# Fitting a minibinder to a rust fungus gag domain

A tyrosine sits near the end of one of the target's helices, at the edge of a site that runs back through hydrophobic side chains to a cluster of acidic ones. The target is a retrotransposon gag domain-containing protein from Austropuccinia psidii MF-1, possibly just one domain of it.

Target sequence: MDIQNESLSSEKEALKQLPEPSSWPKFSRTGEYDHMELIDYIYGLFIYVPSISDYWITARLNKAFKGHASIWYTKMKQIHGRRNWPWWKSEIIKEDSKGTWI

The starting design, an 88-residue minibinder: SLAEALRAFAEVFERYMREFGGRISEKTRDTLERILRRAVRRRRSAGIELILRIIMAVPDPAARRAKEELKRYADEVVEAEREERARQ

The predicted pose of the binder on its target:
């Protein structure tokens, strides 16, 4: 008997309540992008399901970027490896303030 | 239009928060307001759907009819977004 399966099943149930990553607001370096749209949305996800794991968000974060922002994300992931959401939030804000999204 | 549907939702949402927002923490209300502003500016339904999910998760039997109204307006935003995307 595997008690871990019950825990994983419970987390899996909570994850089903979340909006699909494909529906998340997309962050892009062109046009009408606003990096805080994504950040505020993700904070809303933590409010909606307080038990959501940090990893659940960060494992799917690649789906929240488009265009040049996606290139930046891939490079950052390659250089720094696995990082938590607070780290990614900080790096997104820092990069936006530099004006390097072009 | 999507812009009209979003403004209509925003009005109903503000009315909801005036009447029933006391059961929602100040931090959560502030976050919902920011999500709403972004959704209206960016003309996106995703934030509206998330706002609705959060409100529906707050137990408040007295707010049942108001929640149903919010849902109707949120559904109009989703429909309007789909129509706008189809034309493009």
């Amino acid at each position: 008997m595997d008690i871990q399966n019950e825990s994983l099943s419970s987390e899996k149930e909570a994850l089903k309540q979340l909006p699909e990553p494909s529906s998340w607001p997309k962050f892009s370096r062109t046009g009408e992008y606003d990096h805080m749209e994504l950040i505020d949305y993700i904070y809303g996800l933590f409010i909606y399901v307080p038990s959501i794991s940090d990893y659940w968000i960060t494992a799917r974060l690649n789906k929240a970027f488009k265009g040049h922002a996606s290139i930046w994300y891939t490079k950052m992931k390659q250089i720094h490896g696995r990082r938590n959401w607070p780290w990614w939030k900080s790096e997104i804000i820092k990069e936006d303030s530099k004006g390097t999204w072009i | 239009s999507l812009a009209e549907a979003l403004r209509a939702f925003a009005e109903v949402f503000e009315r909801y928060m005036r009447e029933f927002g006391g059961r929602i923490s100040e931090k959560t209300r502030d976050t919902l307001e920011r999500i709403l502003r972004r959704a209206v500016r960016r003309r996106r339904s995703a934030g509206i759907e998330l706002i609705l999910r959060i409100i529906m998760a707050v137990p408040d039997p007295a707010a049942r009819r108001a929640k149903e109204e919010l849902k109707r307006y949120a559904d109009e935003v989703v429909e309007a977004e789909r129509e706008e995307r189809a034309r493009q």

Every structure and binding effect here is computed, not measured. Each trial makes one or more substitutions in the baseline, meaning the best binder so far.

## Helix 2 and the face around the target's Asp40

The first trial is Thr31Leu, in the binder's helix 2, where the threonine rests against the target's Tyr43 and Ile47. The predicted interface is far worse than the baseline's. Leucine touches the target's Asp40 instead, while the binder's Thr28, Arg34 and Ile35 lose packing contacts. The longer side chain may shift how the helix sits.

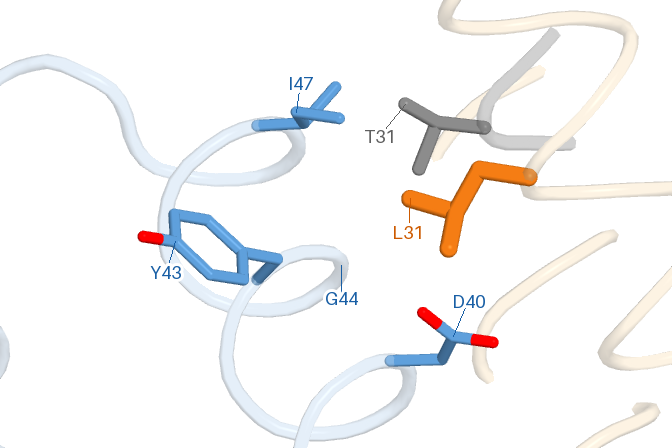
Thr31Leu, with the old side chain in gray, the new one in orange and the target's Asp40, Tyr43, Gly44 and Ile47 in blue. These views use one predicted model apiece and draw its polar contacts as dashes; the description keeps to bonds found in a majority of the models.

One turn along, Ile35Thr replaces a residue that leans on the target's Asp40. This variant is predicted to bind much worse. No reliable bound arrangement emerges, so there are no new contacts to read. A smaller, polar side chain may give up useful hydrophobic packing.

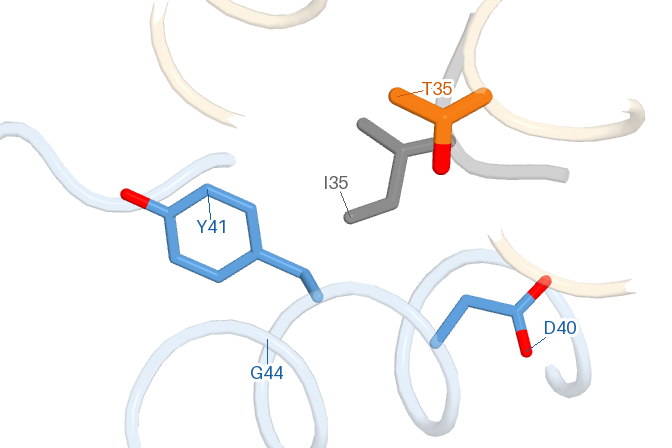
Ile35Thr beside the target's Asp40, Tyr41 and Gly44.

Ile35Pro tests the same contact with the target's Asp40. It is expected to impair binding severely, and again the binder's placement is uncertain. Proline lacks the backbone NH that a helix uses for hydrogen bonding, so it probably distorts helix 2 as well as removing isoleucine's bulk.

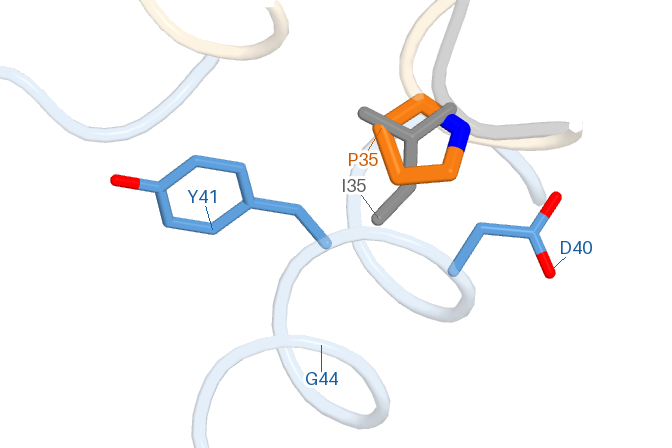
Ile35Pro, laid onto the earlier design's pose, with the target's Asp40, Tyr41 and Gly44.

## Around the target's Tyr48 and Tyr43

Arg53Leu moves to the binder's helix 3. The arginine hydrogen-bonds to the backbone of the target's Gln17 and lies against Pro19 and Tyr48. The predicted interaction benefits, and this variant becomes the baseline.

Leucine gives up the hydrogen bond and nestles among the target's Gln17, Leu18 and Tyr48. Elsewhere, the binder's Ala46 reaches the target's Ser23, Arg41 takes over from Arg44 in pairing with the target's Glu37, and Leu50 leaves the target's Tyr48. A compact hydrocarbon likely suits this largely nonpolar spot better than a long, charged side chain.

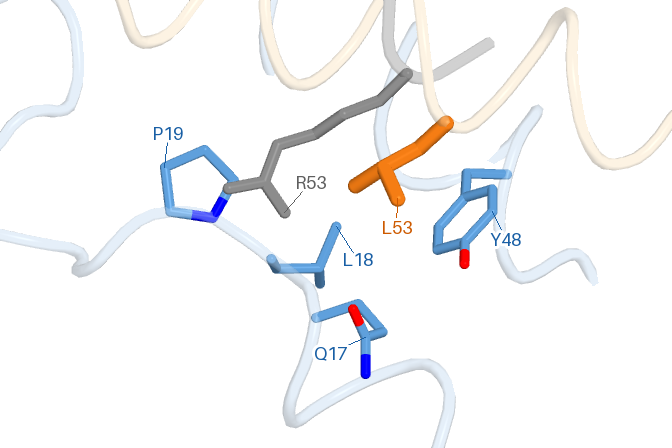
Arg53Leu among the target's Gln17, Leu18, Pro19 and Tyr48.

The next trial combines Thr31Leu, Leu52Ala and Ala57Lys. Beforehand, Thr31 touches the target's Tyr43 and Ile47, Leu52 has no consistent partner, and Ala57 meets the target's Tyr48. Compared with the baseline, the trio is predicted to enhance affinity, and all three are carried forward.

Leu31 now contacts the target's Asp40 and Tyr43, Ala52 stays out of the interface, and Lys57 lies along the target's Tyr48 while hydrogen-bonding to its backbone. A few helix 2 contacts lapse, including the salt bridge from Arg38 to the target's Asp34. Lysine's new bond is a plausible benefit, but no substitution can be credited separately. Thr31Leu fared badly alone in the starting design, so its effect either depends on context or is outweighed here.

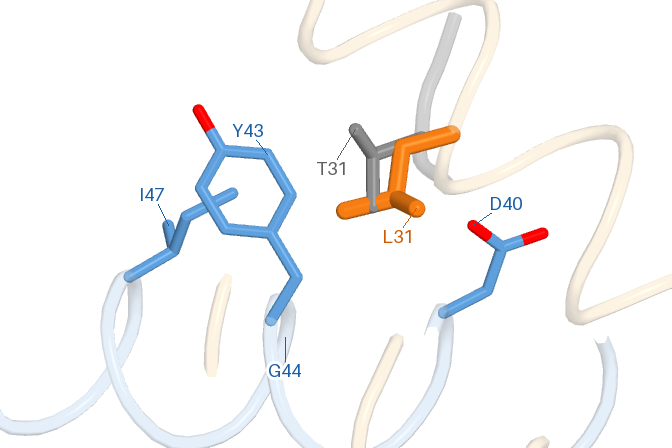
Thr31Leu with the target's Asp40, Tyr43, Gly44 and Ile47.

Leu53Trp enlarges the side chain tucked against the target's Gln17, Leu18 and Tyr48. My guess, from the prediction, is that it greatly weakens binding. The complex has no dependable geometry, perhaps because the rigid double ring is too big for the space leucine fills.

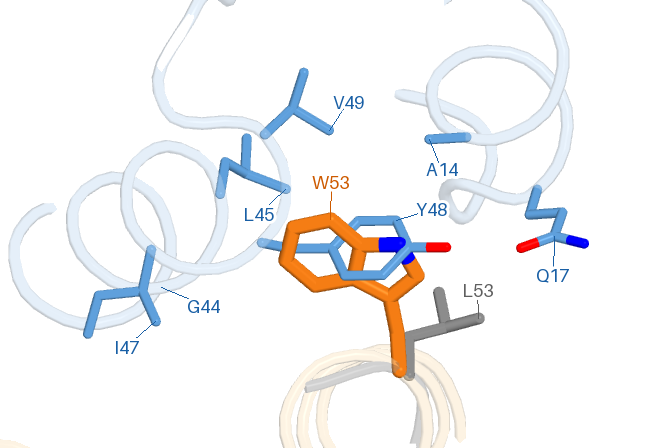
Leu53Trp, laid onto the earlier design's pose, near the target's Gln17, Leu45, Ile47 and Tyr48.

## The target's Tyr41 and the surrounding surface

Leu31Glu, Arg42Lys and Leu50Ile come together. Leu31 touches the target's Asp40 and Tyr43, and Leu50 sits on its Tyr41, Gly44 and Leu45. Arg42 hydrogen-bonds to the backbone of the target's Glu32, rests on Tyr33 and forms a salt bridge with Glu37.

The modelled interface is far poorer than the baseline's, with no settled binding mode. Glutamate could be repelled by the target's Asp40, lysine offers fewer hydrogen-bond donors than arginine, and isoleucine branches closer to the backbone than leucine. Any of these might be responsible.

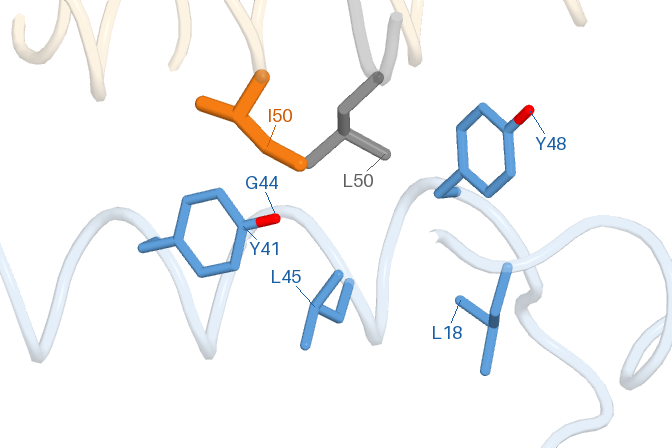
Leu50Ile with the target's Tyr41, Gly44, Leu45 and Tyr48.

Ala46Asn, Gly47Tyr and Glu49Tyr alter the start of the binder's helix 3. Ala46 contacts the target's Pro19, Ser23 and Tyr41, Gly47 only grazes that tyrosine, and Glu49 lies against the proline. This variant is predicted to bind worse.

Asn46 leaves the target's Tyr41 but hydrogen-bonds to its Ser23 backbone. The binder's Tyr47 reaches the target's Pro25 and Tyr41 and hydrogen-bonds to Glu37, while Tyr49 keeps the proline contact. These look like gains, so the contacts do not explain the result.

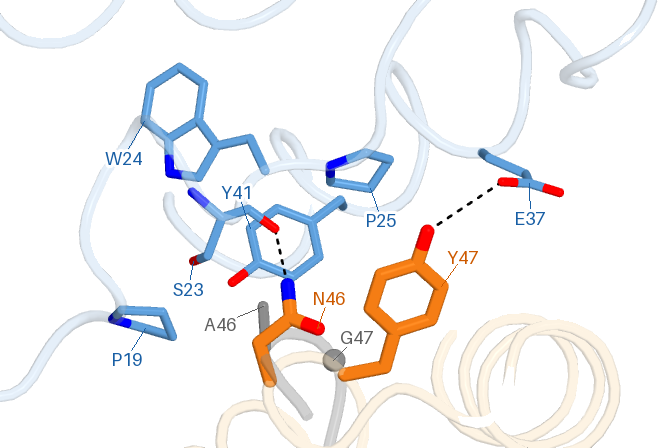
Ala46Asn and Gly47Tyr near the target's Pro19, Ser23, Pro25, Glu37 and Tyr41.

Next come Thr28Pro, Arg44Tyr and Leu53Met. Thr28 brushes the target's Ile47, the loop residue Arg44 skims its Ser23, and Leu53 fits against its Gln17, Leu18 and Tyr48. The combination is expected to impair binding sharply.

Pro28 meets the target's Ile47, Tyr44 finds its Pro25, and Met53 adds its Pro19 to leucine's partners. Nothing there accounts for the drop, though a proline in helix 2 may strain the backbone.

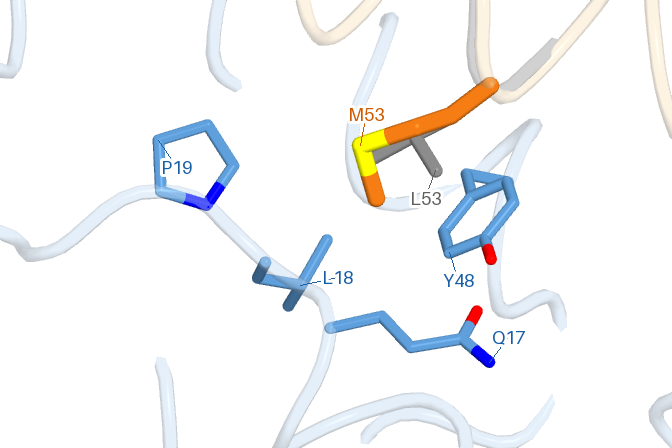
Leu53Met with the target's Gln17, Leu18, Pro19 and Tyr48.

Lys27Arg, Arg42Leu and Arg44Met change three basic residues. Lys27 rests on the target's Tyr43, Arg42 engages its Glu32, Tyr33 and Glu37, and Arg44 is at the fringe of its Ser23. The computed interaction suffers.

Arg27 finds no lasting partner, Leu42 keeps only the target's Tyr33, and Met44 touches its Pro25. The binder's Ala46 and Leu53 also lose some packing. Removing positive charge beside an acidic patch is a likely cost, though this trial cannot isolate it.

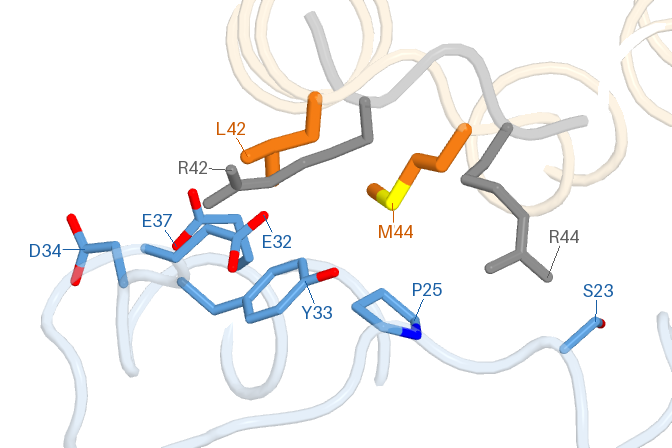
Arg42Leu and Arg44Met near the target's Pro25, Glu32, Tyr33 and Glu37.

Leu31Phe puts a ring where leucine meets the target's Asp40 and Tyr43. Compared with the baseline, it is predicted to reduce affinity greatly. Phenylalanine keeps both partners and adds the target's Gly44 and Ile47, but the binder's Arg42, Leu53 and Ile54 each lose packing, even as Arg44 regains its salt bridge to the target's Glu37. The ring may act as a wedge, loosening the fit elsewhere.

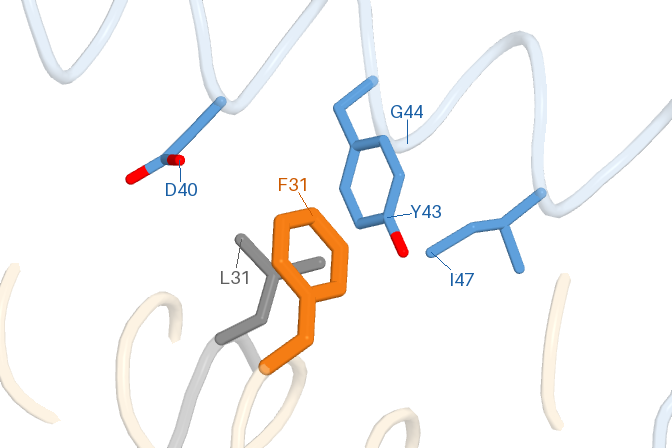
Leu31Phe against the target's Asp40, Tyr43, Gly44 and Ile47.

Ala46Glu, Gly47Gln and Leu50Lys all border the target's Tyr41. Ala46 also touches the target's Pro19 and Ser23, Leu50 covers its Gly44 and Leu45, and Gly47 makes only slight contact. Going by the model, my guess is that binding weakens drastically. No convincing complex forms, possibly because charged groups are costly to bury on this mostly nonpolar surface.

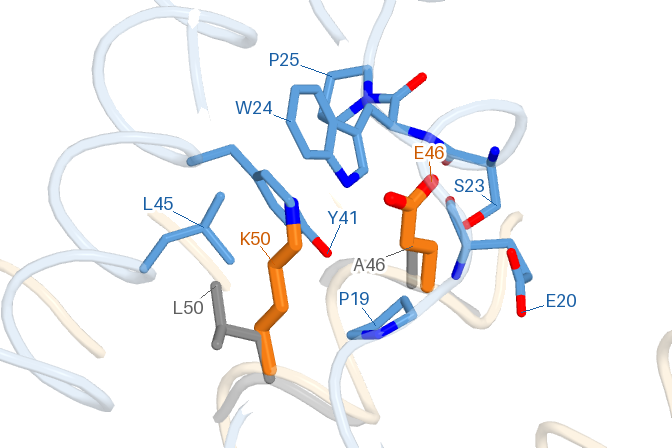
Leu50Lys and Ala46Glu, laid onto the earlier design's pose, near the target's Pro19, Ser23, Tyr41 and Leu45.

## The acidic patch and the length of the site

Arg42Ile changes only the arginine that links to the target's Glu32 backbone, Tyr33 and Glu37. The predicted interface is worse than the baseline's. Isoleucine merely skirts the target's Pro25, Glu32 and Tyr33, and both the hydrogen bond and the salt bridge disappear. As with leucine here, a shorter hydrocarbon apparently cannot replace arginine's reach and polar tip.

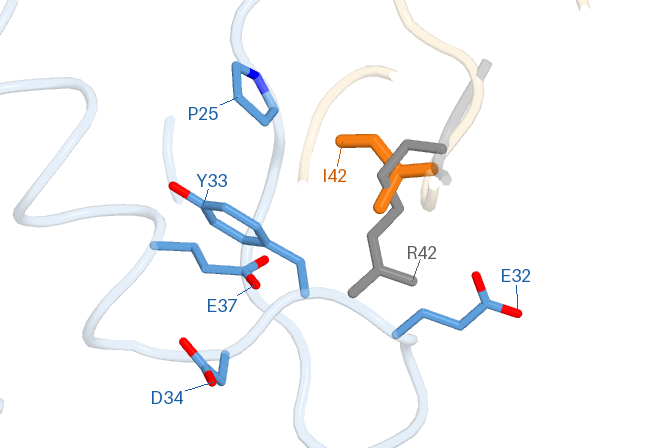
Arg42Ile near the target's Pro25, Glu32, Tyr33 and Glu37.

Arg34His replaces a salt-bridge partner of the target's Asp40. This variant is modelled as binding less well. Histidine, shorter and mostly neutral, hardly reaches the aspartate. The binder's Arg38 and Arg41 gain salt bridges to the target's Asp34, but these seem not to make up the loss.

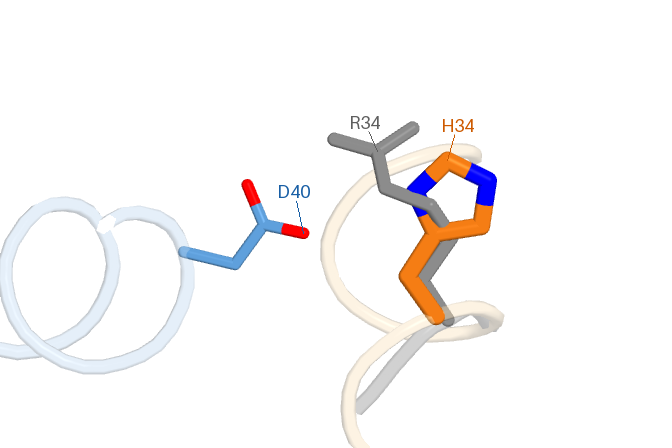
Arg34His beside the target's Asp40.

Leu31Tyr, Arg42Met and Leu53Tyr span the site. Leu31 contacts the target's Asp40 and Tyr43, Arg42 its Glu32, Tyr33 and Glu37, and Leu53 its Gln17, Leu18 and Tyr48. Together they are expected to impair binding heavily, and the binder's position cannot be pinned down. Blame cannot be divided, but the result agrees with the single substitutions that put rings at 31 or 53, or removed the charge at 42.

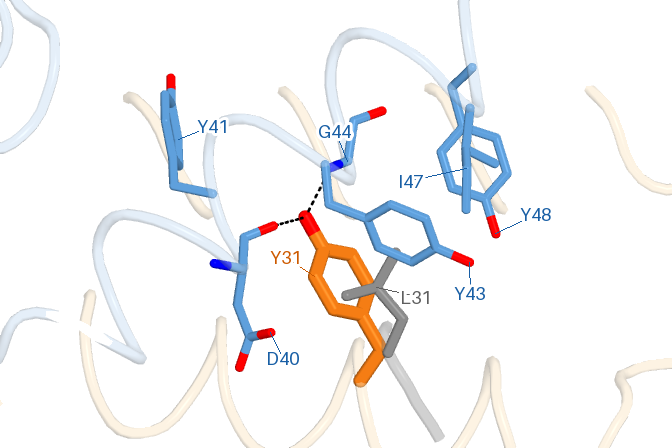
Leu31Tyr with the target's Asp40, Tyr43, Gly44 and Ile47.

Arg44Leu, Leu50Met and Lys57Leu affect the binder's loop and helix 3. Arg44 lightly touches the target's Ser23, Leu50 sits on its Tyr41, Gly44 and Leu45, and Lys57 bonds to its Tyr48 backbone. The predicted interaction suffers badly, leaving no trustworthy structure to inspect. Leucine cannot supply lysine's side-chain hydrogen bond, and methionine may fit less snugly at 50, but neither effect is isolated.

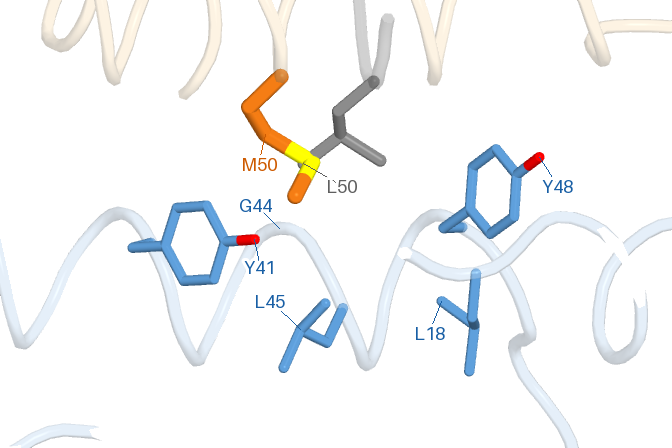
Leu50Met with the target's Leu18, Tyr41, Gly44 and Leu45.

## The whole interface

The best design carries Arg53Leu plus Thr31Leu, Leu52Ala and Ala57Lys. It is predicted to bind far better than the starting design, with a confidently modelled interface.

Final sequence: SLAEALRAFAEVFERYMREFGGRISEKTRDLLERILRRAVRRRRSAGIELIALIIMKVPDPAARRAKEELKRYADEVVEAEREERARQ

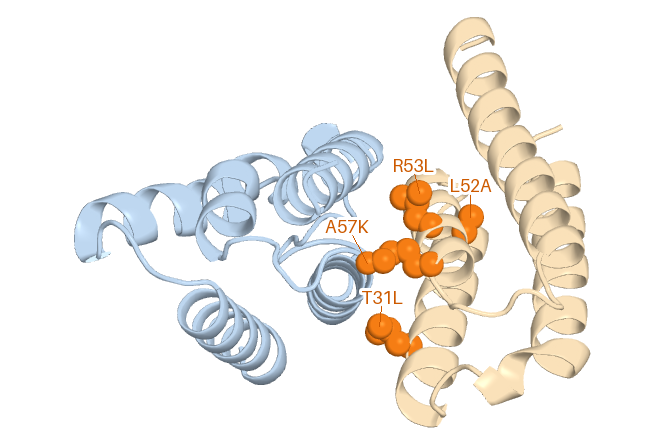
The final complex, with the target in pale blue, the binder in pale orange and the side chains that differ from the start as orange spheres.

The predictions favor a binder with two kinds of surface. Helix 2 should bring long, positive side chains to the target's acidic patch: arginines at 34 and 38 for Asp40, and at 41 and 42 for Glu37. Single substitutions support this directly at 34 and 42.

Helix 3 should bring compact hydrophobic side chains. The clearest case is leucine at 53, against the target's Leu18 and Tyr48. Ala46, Leu50 and Ile54 cover the target's surface from Pro19 and Tyr41 to Tyr48, and Lys57 bonds to that last tyrosine's backbone. Positions 46, 50 and 57 changed only in combinations and 54 never did, so their preferences are less certain.

The predictions argue against threonine or proline in place of the binder's Ile35, and against bulky rings at 31 or 53. Leucine at 31 appears acceptable only in the right context. Throughout, they favor side chains that fit the available space over those that simply touch more of the target.